The target is an FeS cluster biogenesis domain-containing protein from Kyrpidia, or possibly one domain of it.

Target sequence: MTVSPEARRYILDLARAEERPWHGVRLQVIPGCGGLRFILSLDDPRPGDTEITASELTILADPFSATFLDELVVDYSAEEDDLTFRHPDSFGSSC

Starting nanobody binder, numbered sequentially along its chain: QVQLQESGGGLVQPGGSLRLSCAASGTIFGLLFAGWYRQAPGKERELVASIRGRDDTKYAESVEGRFTISRDNVKNTLYLQMNSLKPEDTAMYYCRDKLTRSWGQGTQVTVSS

Predicted structure:
């Protein structure tokens, strides 16, 4: 899993805006027609989670979502003011 | 799971005004990092305005000074006030919640004489 410095800062700023206690940022991967969806939420570790901590960012993933992490690239687009996710399996086919 | 519902689009003459609303449900985080995007026919979706937390806002150059993004924390609703509308503002307008990475279904804005 590769998270650019800009994407890491953006995720941390977003998560820290929430005042409620939390341990990490959950990344959920949902397969669908035309590729993969990536969803973020704030959460605590659950049994079976993969936990990746680097530079103050803790990523949580359930066993299924964790299978996508090795090749996942997370970046930030200043033009769109948004995260971008790139994975070999995320290009869309017709649906 | 978050659901976003846009409203307030319509047909308006050049120079007119519209106010778009985006109501969020199904989340406790409530559009803290959020934005409005638009897509005209044959073009890519583009950022119109974004808000980070209470008052950190960003606007596309083409709308700065004419559009205002705001958020009602009590109603969990994101707004876009659109003034001095031009034909080039014609597009489908989408709400986005940046944490859950959710999109609304869109509301059409058409500026035509």
């Amino acid at each position: 899993m590769t998270v650019s410095p800009e994407a890491r800062r953006y995720i941390l700023d977003l998560a820290r805006a929430e005042e409620r206690p939390w341990h990490g940022v959950r990344l959920q991967v949902i397969p669908g027609c035309g590729g993969l969806r990536f969803i973020l939420s704030l959460d605590d570790p659950r049994p079976g989670d993969t936990e990746i901590t680097a530079s103050e960012l803790t990523i949580l993933a359930d066993p299924f979502s964790a299978t996508f992490l090795d090749e996942l690239v997370v970046d930030y687009s200043a033009e769109e003011d948004d995260l971008t996710f790139r994975h070999p399996d995320s290009f869309g086919s017709s649906c | 799971q978050v659901q976003l519902q846009e409203s307030g689009g319509g047909l308006v003459q050049p120079g007119g005004s519209l106010r778009l609303s985006c109501a969020a449900s199904g989340t406790i985080f409530g559009l803290l990092f959020a934005g409005w995007y638009r897509q005209a026919p044959g073009k890519e979706r583009e950022l119109v305005a974004s808000i980070r937390g209470r008052d950190d806002t960003k606007y596309a150059e083409s709308v700065e000074g004419r559009f205002t993004i705001s958020r009602d924390n009590v109603k969990n609703t994101l707004y876009l006030q659109m003034n001095s509308l031009k034909p080039e503002d014609t597009a489908m307008y989408y709400c986005r919640d940046k944490l859950t990475r959710s999109w609304g279904q869109g509301t059409q804005v058409t500026v035509s004489s």

All structures and binding effects described here are computed predictions, not measurements.

The first candidate changes binder Phe33 to Trp in CDR1 and Arg52 to Phe in CDR2. In silico, its affinity falls far below that of the starting design, the initial reference. Phe33 lies against target Tyr10, Asp13 and Leu14, while Arg52 contacts target Tyr10, hydrogen-bonds to Tyr76 and forms a salt bridge with Asp81. The candidate has no reliable pose, so the added bulk and the lost charge are both only suspects.

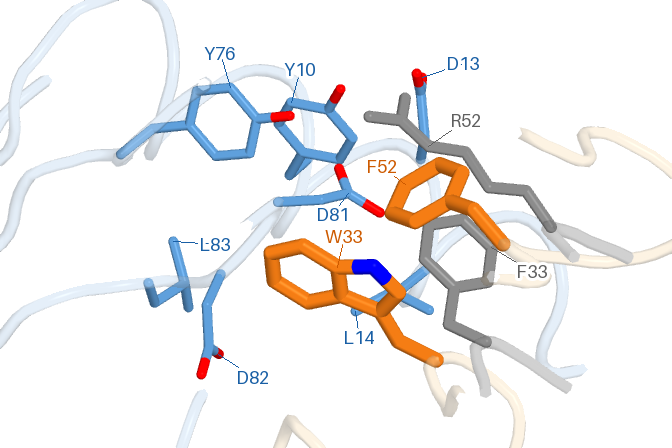
Phe33 to Trp and Arg52 to Phe near target Tyr10, Leu14, Tyr76 and Asp81, with old side chains gray, new ones orange and target residues blue. Dashes in these pictures mark polar contacts in a single prediction; a bond that most other predictions lack is treated as absent in the text.

Relative to the reference, Phe29 to Trp in CDR1 is predicted to favor complex formation. The indole keeps the phenyl ring's contacts with target Glu18 and Leu42 and also reaches Arg20. Broader coverage of the loop bearing Glu18 and Arg20 plausibly explains the gain. This candidate becomes the reference.

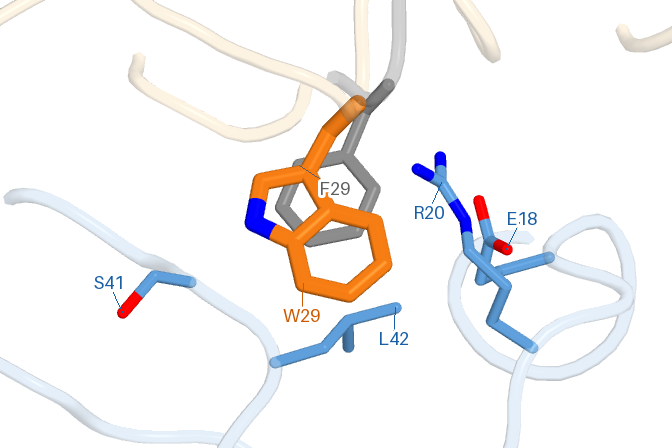
Phe29 to Trp beside target Glu18, Arg20, Ser41 and Leu42.

With Phe33 to Trp and, in CDR3, Leu99 to Gly, predicted affinity decreases sharply. Binder Leu99 normally touches target Leu14, Leu40 and Ser41 and makes a backbone hydrogen bond with Leu40. Glycine would remove the side-chain packing and loosen the loop, while tryptophan might crowd the target helix. No dependable pose emerges to test either idea, and the reference stands.

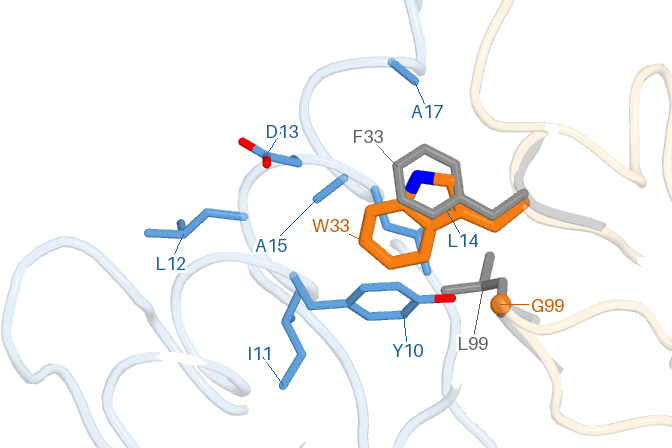
Phe33 to Trp and Leu99 to Gly, with the candidate laid onto the reference pose, near target Tyr10, Asp13 and Leu14.

When the CDR3 swaps Leu99 to Phe and Arg101 to Met are modeled, the complex is strongly destabilized. In the reference, binder Arg101 hydrogen-bonds to the backbone of target Phe38 and rests against Phe85. Methionine lacks a side-chain donor, and a rigid ring at 99 may fit poorly between target Leu14 and Leu40. The candidate cannot be placed with confidence, and neither swap is kept.

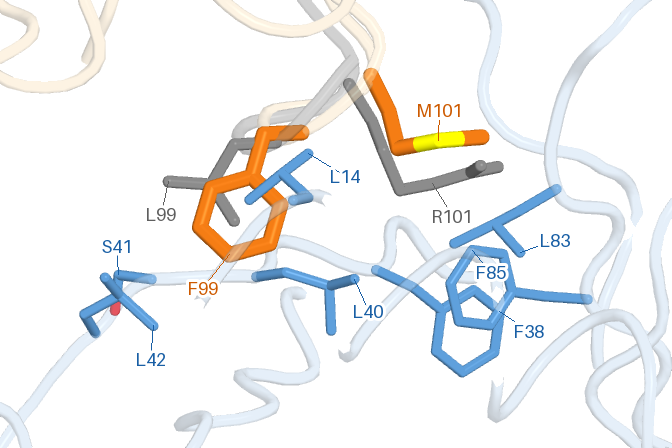
Leu99 to Phe and Arg101 to Met near target Leu14, Phe38, Leu40 and Phe85.

Given Trp29 to Asn, Phe33 to His and Asp55 to Gly, the model expects improved binding. Asn29 gives up the contact with target Arg20 but hydrogen-bonds to Glu18 and the Leu42 backbone, and touches Ser41. His33 still meets target Tyr10 and Leu14 and adds hydrogen bonds to Tyr10 and Asp81, which phenylalanine cannot make. Position 55 in CDR2 has no lasting target contact in either form.

Elsewhere, binder Ile28 gains target Ser41 and binder Leu32 gains Ala17. Binder Lys98 loses its salt bridge to target Asp81, and framework Tyr37 its bond to the target's Glu80 backbone. The new CDR1 hydrogen bonds may outweigh these losses, although the swaps are not separated here. All three carry into the new reference.

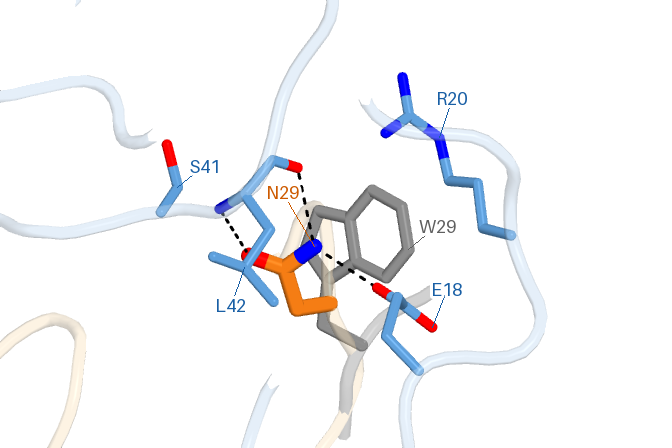
Trp29 to Asn beside target Glu18, Arg20, Ser41 and Leu42.

In silico, Arg54 to Asn in CDR2 with Arg101 to Gln improves affinity over the reference. Arg54 hydrogen-bonds to the backbone of target Arg16 and contacts Ala17, whereas Asn54 only grazes Ala17. Arg101 in this reference contacts only target Phe85. Gln101 keeps that contact, bonds to the Phe38 backbone and makes a main-chain hydrogen bond to target Arg37. Closer pairing with this strand could explain the gain, but the credit belongs to the pair, which defines the new reference.

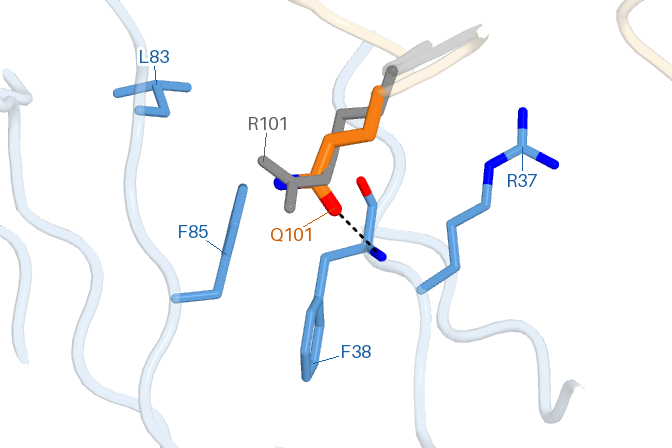
Arg101 to Gln among target Arg37, Phe38, Leu83 and Phe85.

Together, His33 to Leu, Lys58 to Arg and Leu99 to Ile are predicted to strongly disfavor complex formation. Leucine cannot reproduce the hydrogen bonds from His33 to target Tyr10 and Asp81. Arginine retains the charge with which CDR2 Lys58 pairs with Asp81, but changes its reach, and isoleucine branches closer to the backbone that bonds to target Leu40. Without a trustworthy pose, the cause stays open. The reference is retained.

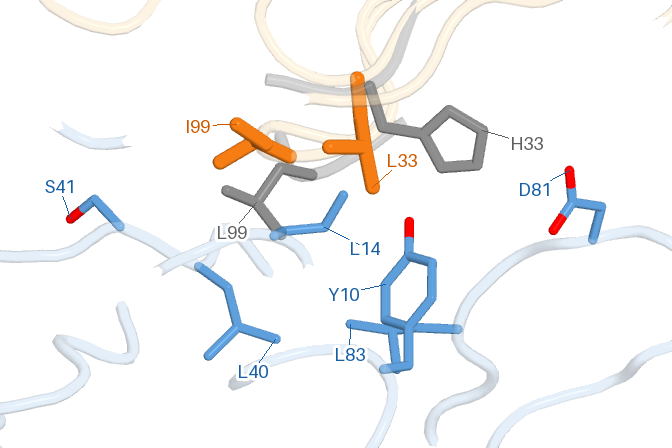
Leu99 to Ile and His33 to Leu, with the candidate laid onto the reference pose, near target Tyr10, Leu14, Leu40 and Asp81.

With Arg52 to Ile alone, predicted affinity drops steeply. Arginine lies along target Tyr10 and Leu14 and ends in a salt bridge with Asp81, whereas isoleucine is short and uncharged. No credible pose is found, as in the earlier candidate carrying Phe52, which suggests that hydrophobic contact cannot replace the long, positive side chain. Arg52 stays.

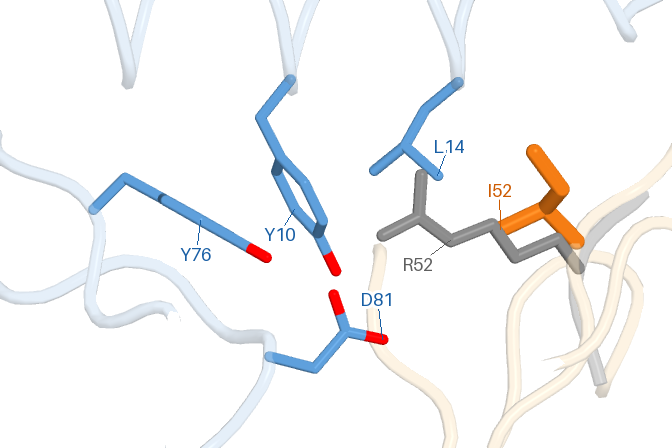
Arg52 to Ile near target Tyr10, Leu14, Tyr76 and Asp81.

When Asn29 to His, His33 to Phe and Gln101 to Arg are modeled, the complex is greatly destabilized. His29 holds target Glu18 but loses Ser41 and Leu42, and Phe33 touches the helix without bonding to target Tyr10 or Asp81. Arg101 exchanges its bonds to target Arg37 and Phe38 for a salt bridge with Asp82 and a bond to the Leu83 backbone. These new interactions apparently fail to compensate, and the reference is unchanged.

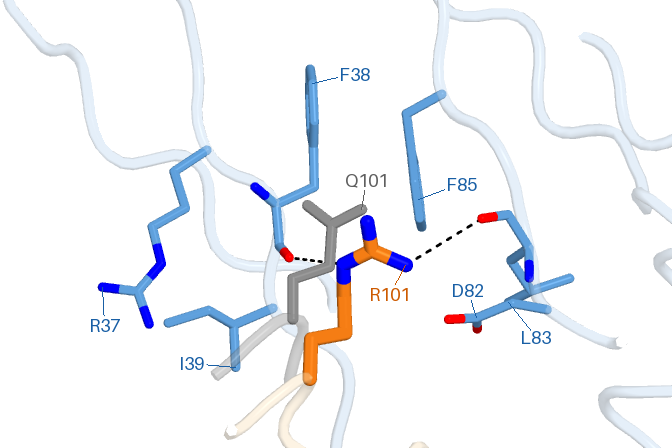
Gln101 to Arg among target Arg37, Phe38, Asp82, Leu83 and Phe85.

Given Ile28 to Lys in CDR1, the model expects greatly diminished binding. Isoleucine rests against target Ser41, while lysine brings a positive charge close to target Arg20. Neighboring binder Asn29 also loses its packing with target Glu18, Ser41 and Leu42. Repulsion probably unsettles this part of the loop, even though binder His33 gains bonds to the helix backbone. The swap is discarded.

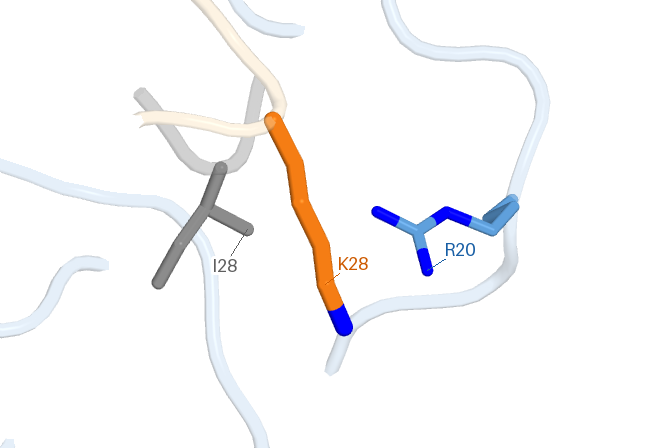
Ile28 to Lys near target Arg20, with the old binder laid onto the new pose.

In silico, combining Ile28 to Pro, Asn29 to Ser and Gln101 to Leu lowers affinity markedly. Pro28 makes no stable contact, and the shorter Ser29 only brushes target Glu18. Leu101 meets target Ile39, Leu40 and Phe85 but loses the hydrogen bonds to Arg37 and Phe38. The binder shifts, and its His33 no longer bonds to target Tyr10 or Asp81. Added hydrophobic contact seems a poor exchange for these polar anchors, and none of the swaps is adopted.

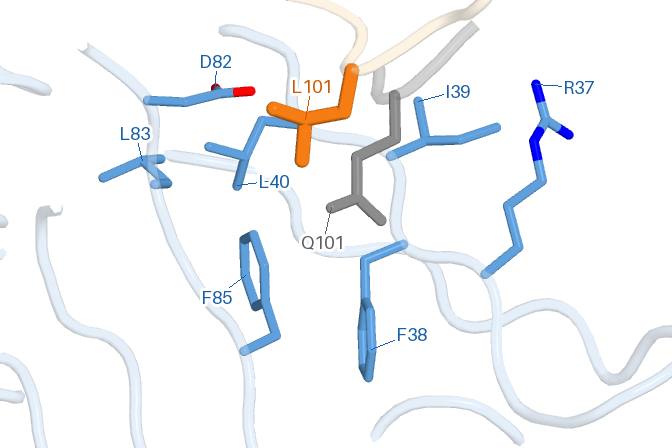
Gln101 to Leu near target Arg37, Phe38, Ile39, Leu40 and Phe85.

Relative to the reference, Asn29 to Asp is predicted to disfavor complex formation. Aspartate keeps the bond to the target's Leu42 backbone and gains a salt bridge with Arg20, but it places a negative charge beside Glu18, to which asparagine donates a hydrogen bond. Since the two side chains have nearly the same shape, this repulsion is the likely cost. Asn29 remains.

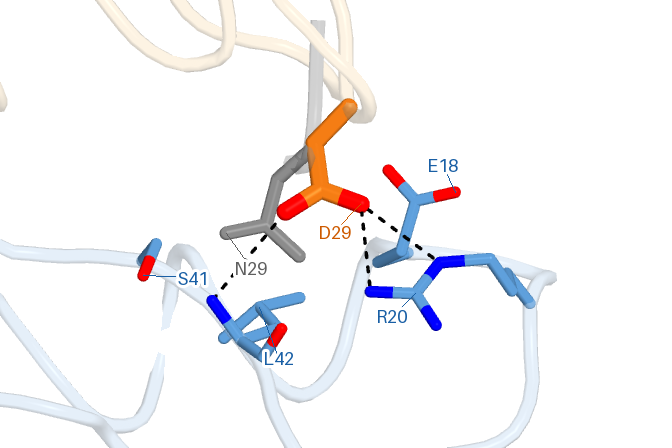
Asn29 to Asp beside target Glu18, Arg20, Ser41 and Leu42.

With Asn29 to Phe and, in CDR3, Thr100 to Tyr, predicted affinity decreases substantially. Phe29 lies against target Glu18 and Arg20 without asparagine's hydrogen bonds. Thr100 contacts target Ile39 and bonds through its backbone to Arg37, whereas the larger Tyr100 merely skims Ile39, Leu40 and Ser41. Binder His33 also loses its bonds to target Tyr10 and Asp81. Either swap could be responsible, and both are dropped.

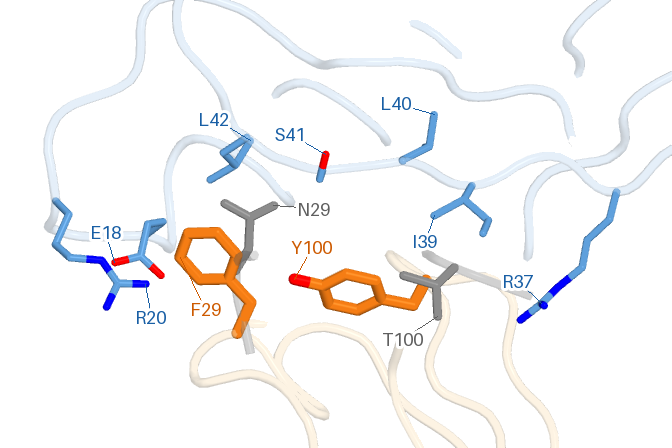
Asn29 to Phe and Thr100 to Tyr near target Glu18, Arg20, Arg37, Ile39 and Leu42.

When Asn29 to His and His33 to Phe are modeled with Gln101 left in place, the complex is severely destabilized. The binder moves, leaving His29 in faint contact with target Ala17 and Glu18, and Phe33 against only Asp13 and Leu14. The hydrogen bonds from both positions disappear. The CDR1 pair is thus enough for a large predicted loss without Arg101, and the reference holds.

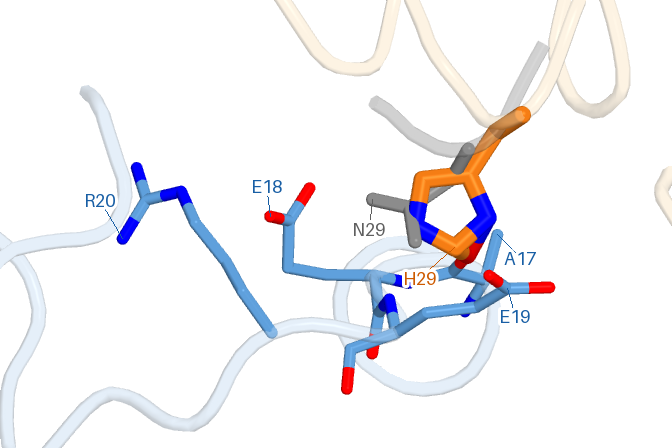
Asn29 to His near target Ala17, Glu18 and Arg20, with the old binder laid onto the new pose.

Given Leu32 to Tyr in CDR1, the model expects much weaker binding. Both side chains contact target Ala17, but with tyrosine the pose changes: binder Ile28 leaves target Ser41, and binder Asn29 loses its packing with Glu18 and Ser41. The larger ring may push CDR1 out of position, and renewed framework contacts with target Glu80 do not appear to make up for it. Leu32 is kept.

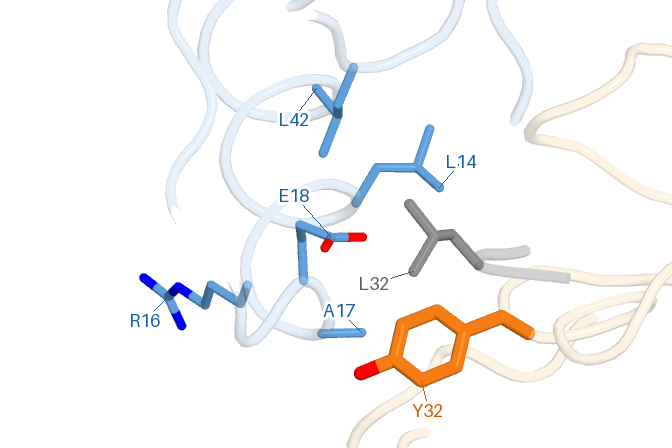
Leu32 to Tyr near target Leu14, Ala17, Glu18 and Leu42.

In silico, Ile28 to Val, His33 to Gly and Leu99 to Ile together bring affinity well below the reference. Val28 and Gly33 make no persistent target contacts, so the links from these positions to target Ser41, Tyr10 and Asp81 are gone. Ile99 only lightly touches target Ile39 and Leu40, losing Leu14 and the backbone bond to Leu40. With the pose displaced and both loops affected, no single swap can be blamed. The candidate is set aside.

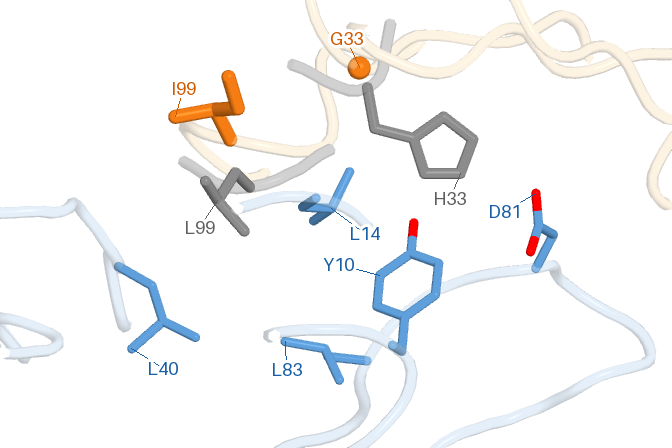
Leu99 to Ile and His33 to Gly near target Tyr10, Leu14, Leu40 and Asp81.

On its own, His33 to Phe is predicted to strongly disfavor complex formation. Phenylalanine covers target Tyr10, Asp13 and Leu14 but cannot hydrogen-bond to Tyr10 or Asp81. Binder Ile28 and Asn29 also lose target Ser41, and Asn29 its bond to the Leu42 backbone. This isolates the value of His33 in the reference and suggests that its polar ring helps position the rest of CDR1. Histidine stays.

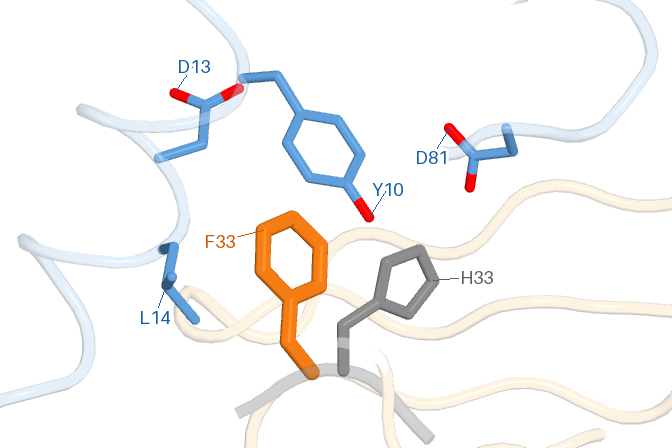
His33 to Phe among target Tyr10, Asp13, Leu14 and Asp81.

With Asn29 to His, Leu99 to Met and Gln101 to His, predicted affinity decreases greatly. His29 bonds to target Glu18 and contacts Arg20 and Leu42, but misses the Leu42 backbone bond. Met99 makes only glancing contact with target Leu14 and Leu40. His101 keeps target Phe85 but bonds to Asp82 and the Leu83 backbone in place of Arg37 and Phe38. Each swap gives up a hydrogen bond to the target's strands, a plausible shared cause, and none is carried forward.

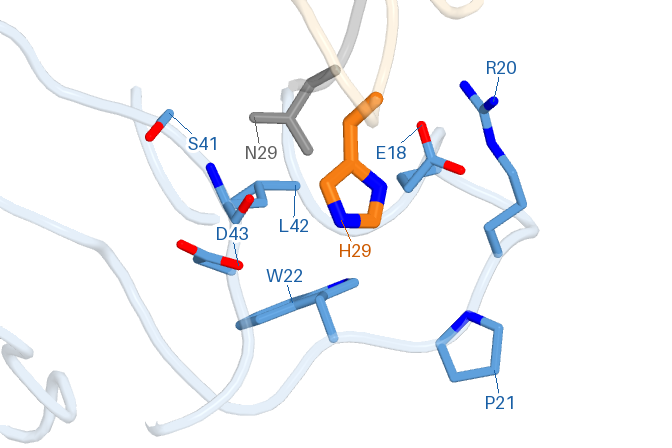
Asn29 to His near target Glu18, Arg20, Ser41 and Leu42.

The best design overall is the reference established by Arg54 to Asn and Arg101 to Gln, which also carries Asn29, His33 and Gly55. It is predicted to bind far better than the starting design, and its interface is modeled with confidence.

Final binder sequence: QVQLQESGGGLVQPGGSLRLSCAASGTINGLLHAGWYRQAPGKERELVASIRGNGDTKYAESVEGRFTISRDNVKNTLYLQMNSLKPEDTAMYYCRDKLTQSWGQGTQVTVSS

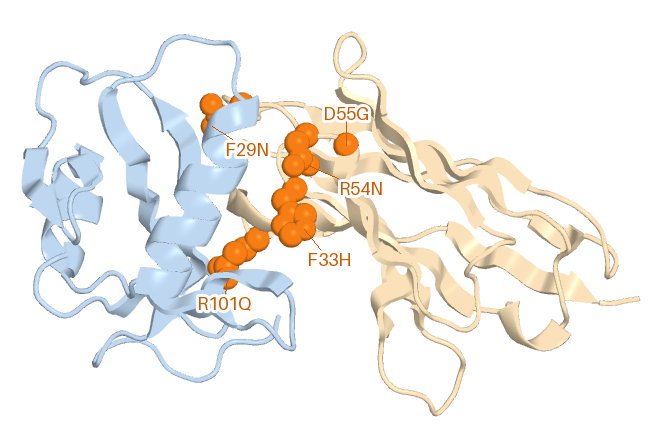
The whole final complex, with the target pale blue, the binder pale orange and side chains that differ from the start as orange spheres.

Against this target, the predictions favor a binder that links the helix at Tyr10 and Leu14 to the acidic Asp81. The clearest preferences are for a hydrogen-bonding histidine at binder position 33 and a long, positive arginine at 52. Binder Lys58, Arg96 and Lys98 also engage target Asp81 and Asp82, though their individual contributions are untested. In CDR1, the predictions favor a neutral amide at 29 that bonds to both target Glu18 and the Leu42 backbone, flanked by medium-sized aliphatic residues, Ile28 against target Ser41 and Leu32 against Ala17.

In CDR3, the favored arrangement follows the target strand from Arg37 to Leu40. Binder Leu99 sits between target Leu14 and Leu40, while binder Thr100, Gln101 and Ser102 supply hydrogen bonds to the strand. This preference is less certain, because positions 99 to 101 change only alongside other swaps.

The predictions argue against a positive charge at binder position 28 near target Arg20, a negative one at 29 near Glu18, a bulky ring at 32, and purely hydrophobic replacements for His33 or Arg52. Framework contacts with target Glu80 recur in many candidates predicted to be weaker, and appear to be no substitute for a well-seated CDR1.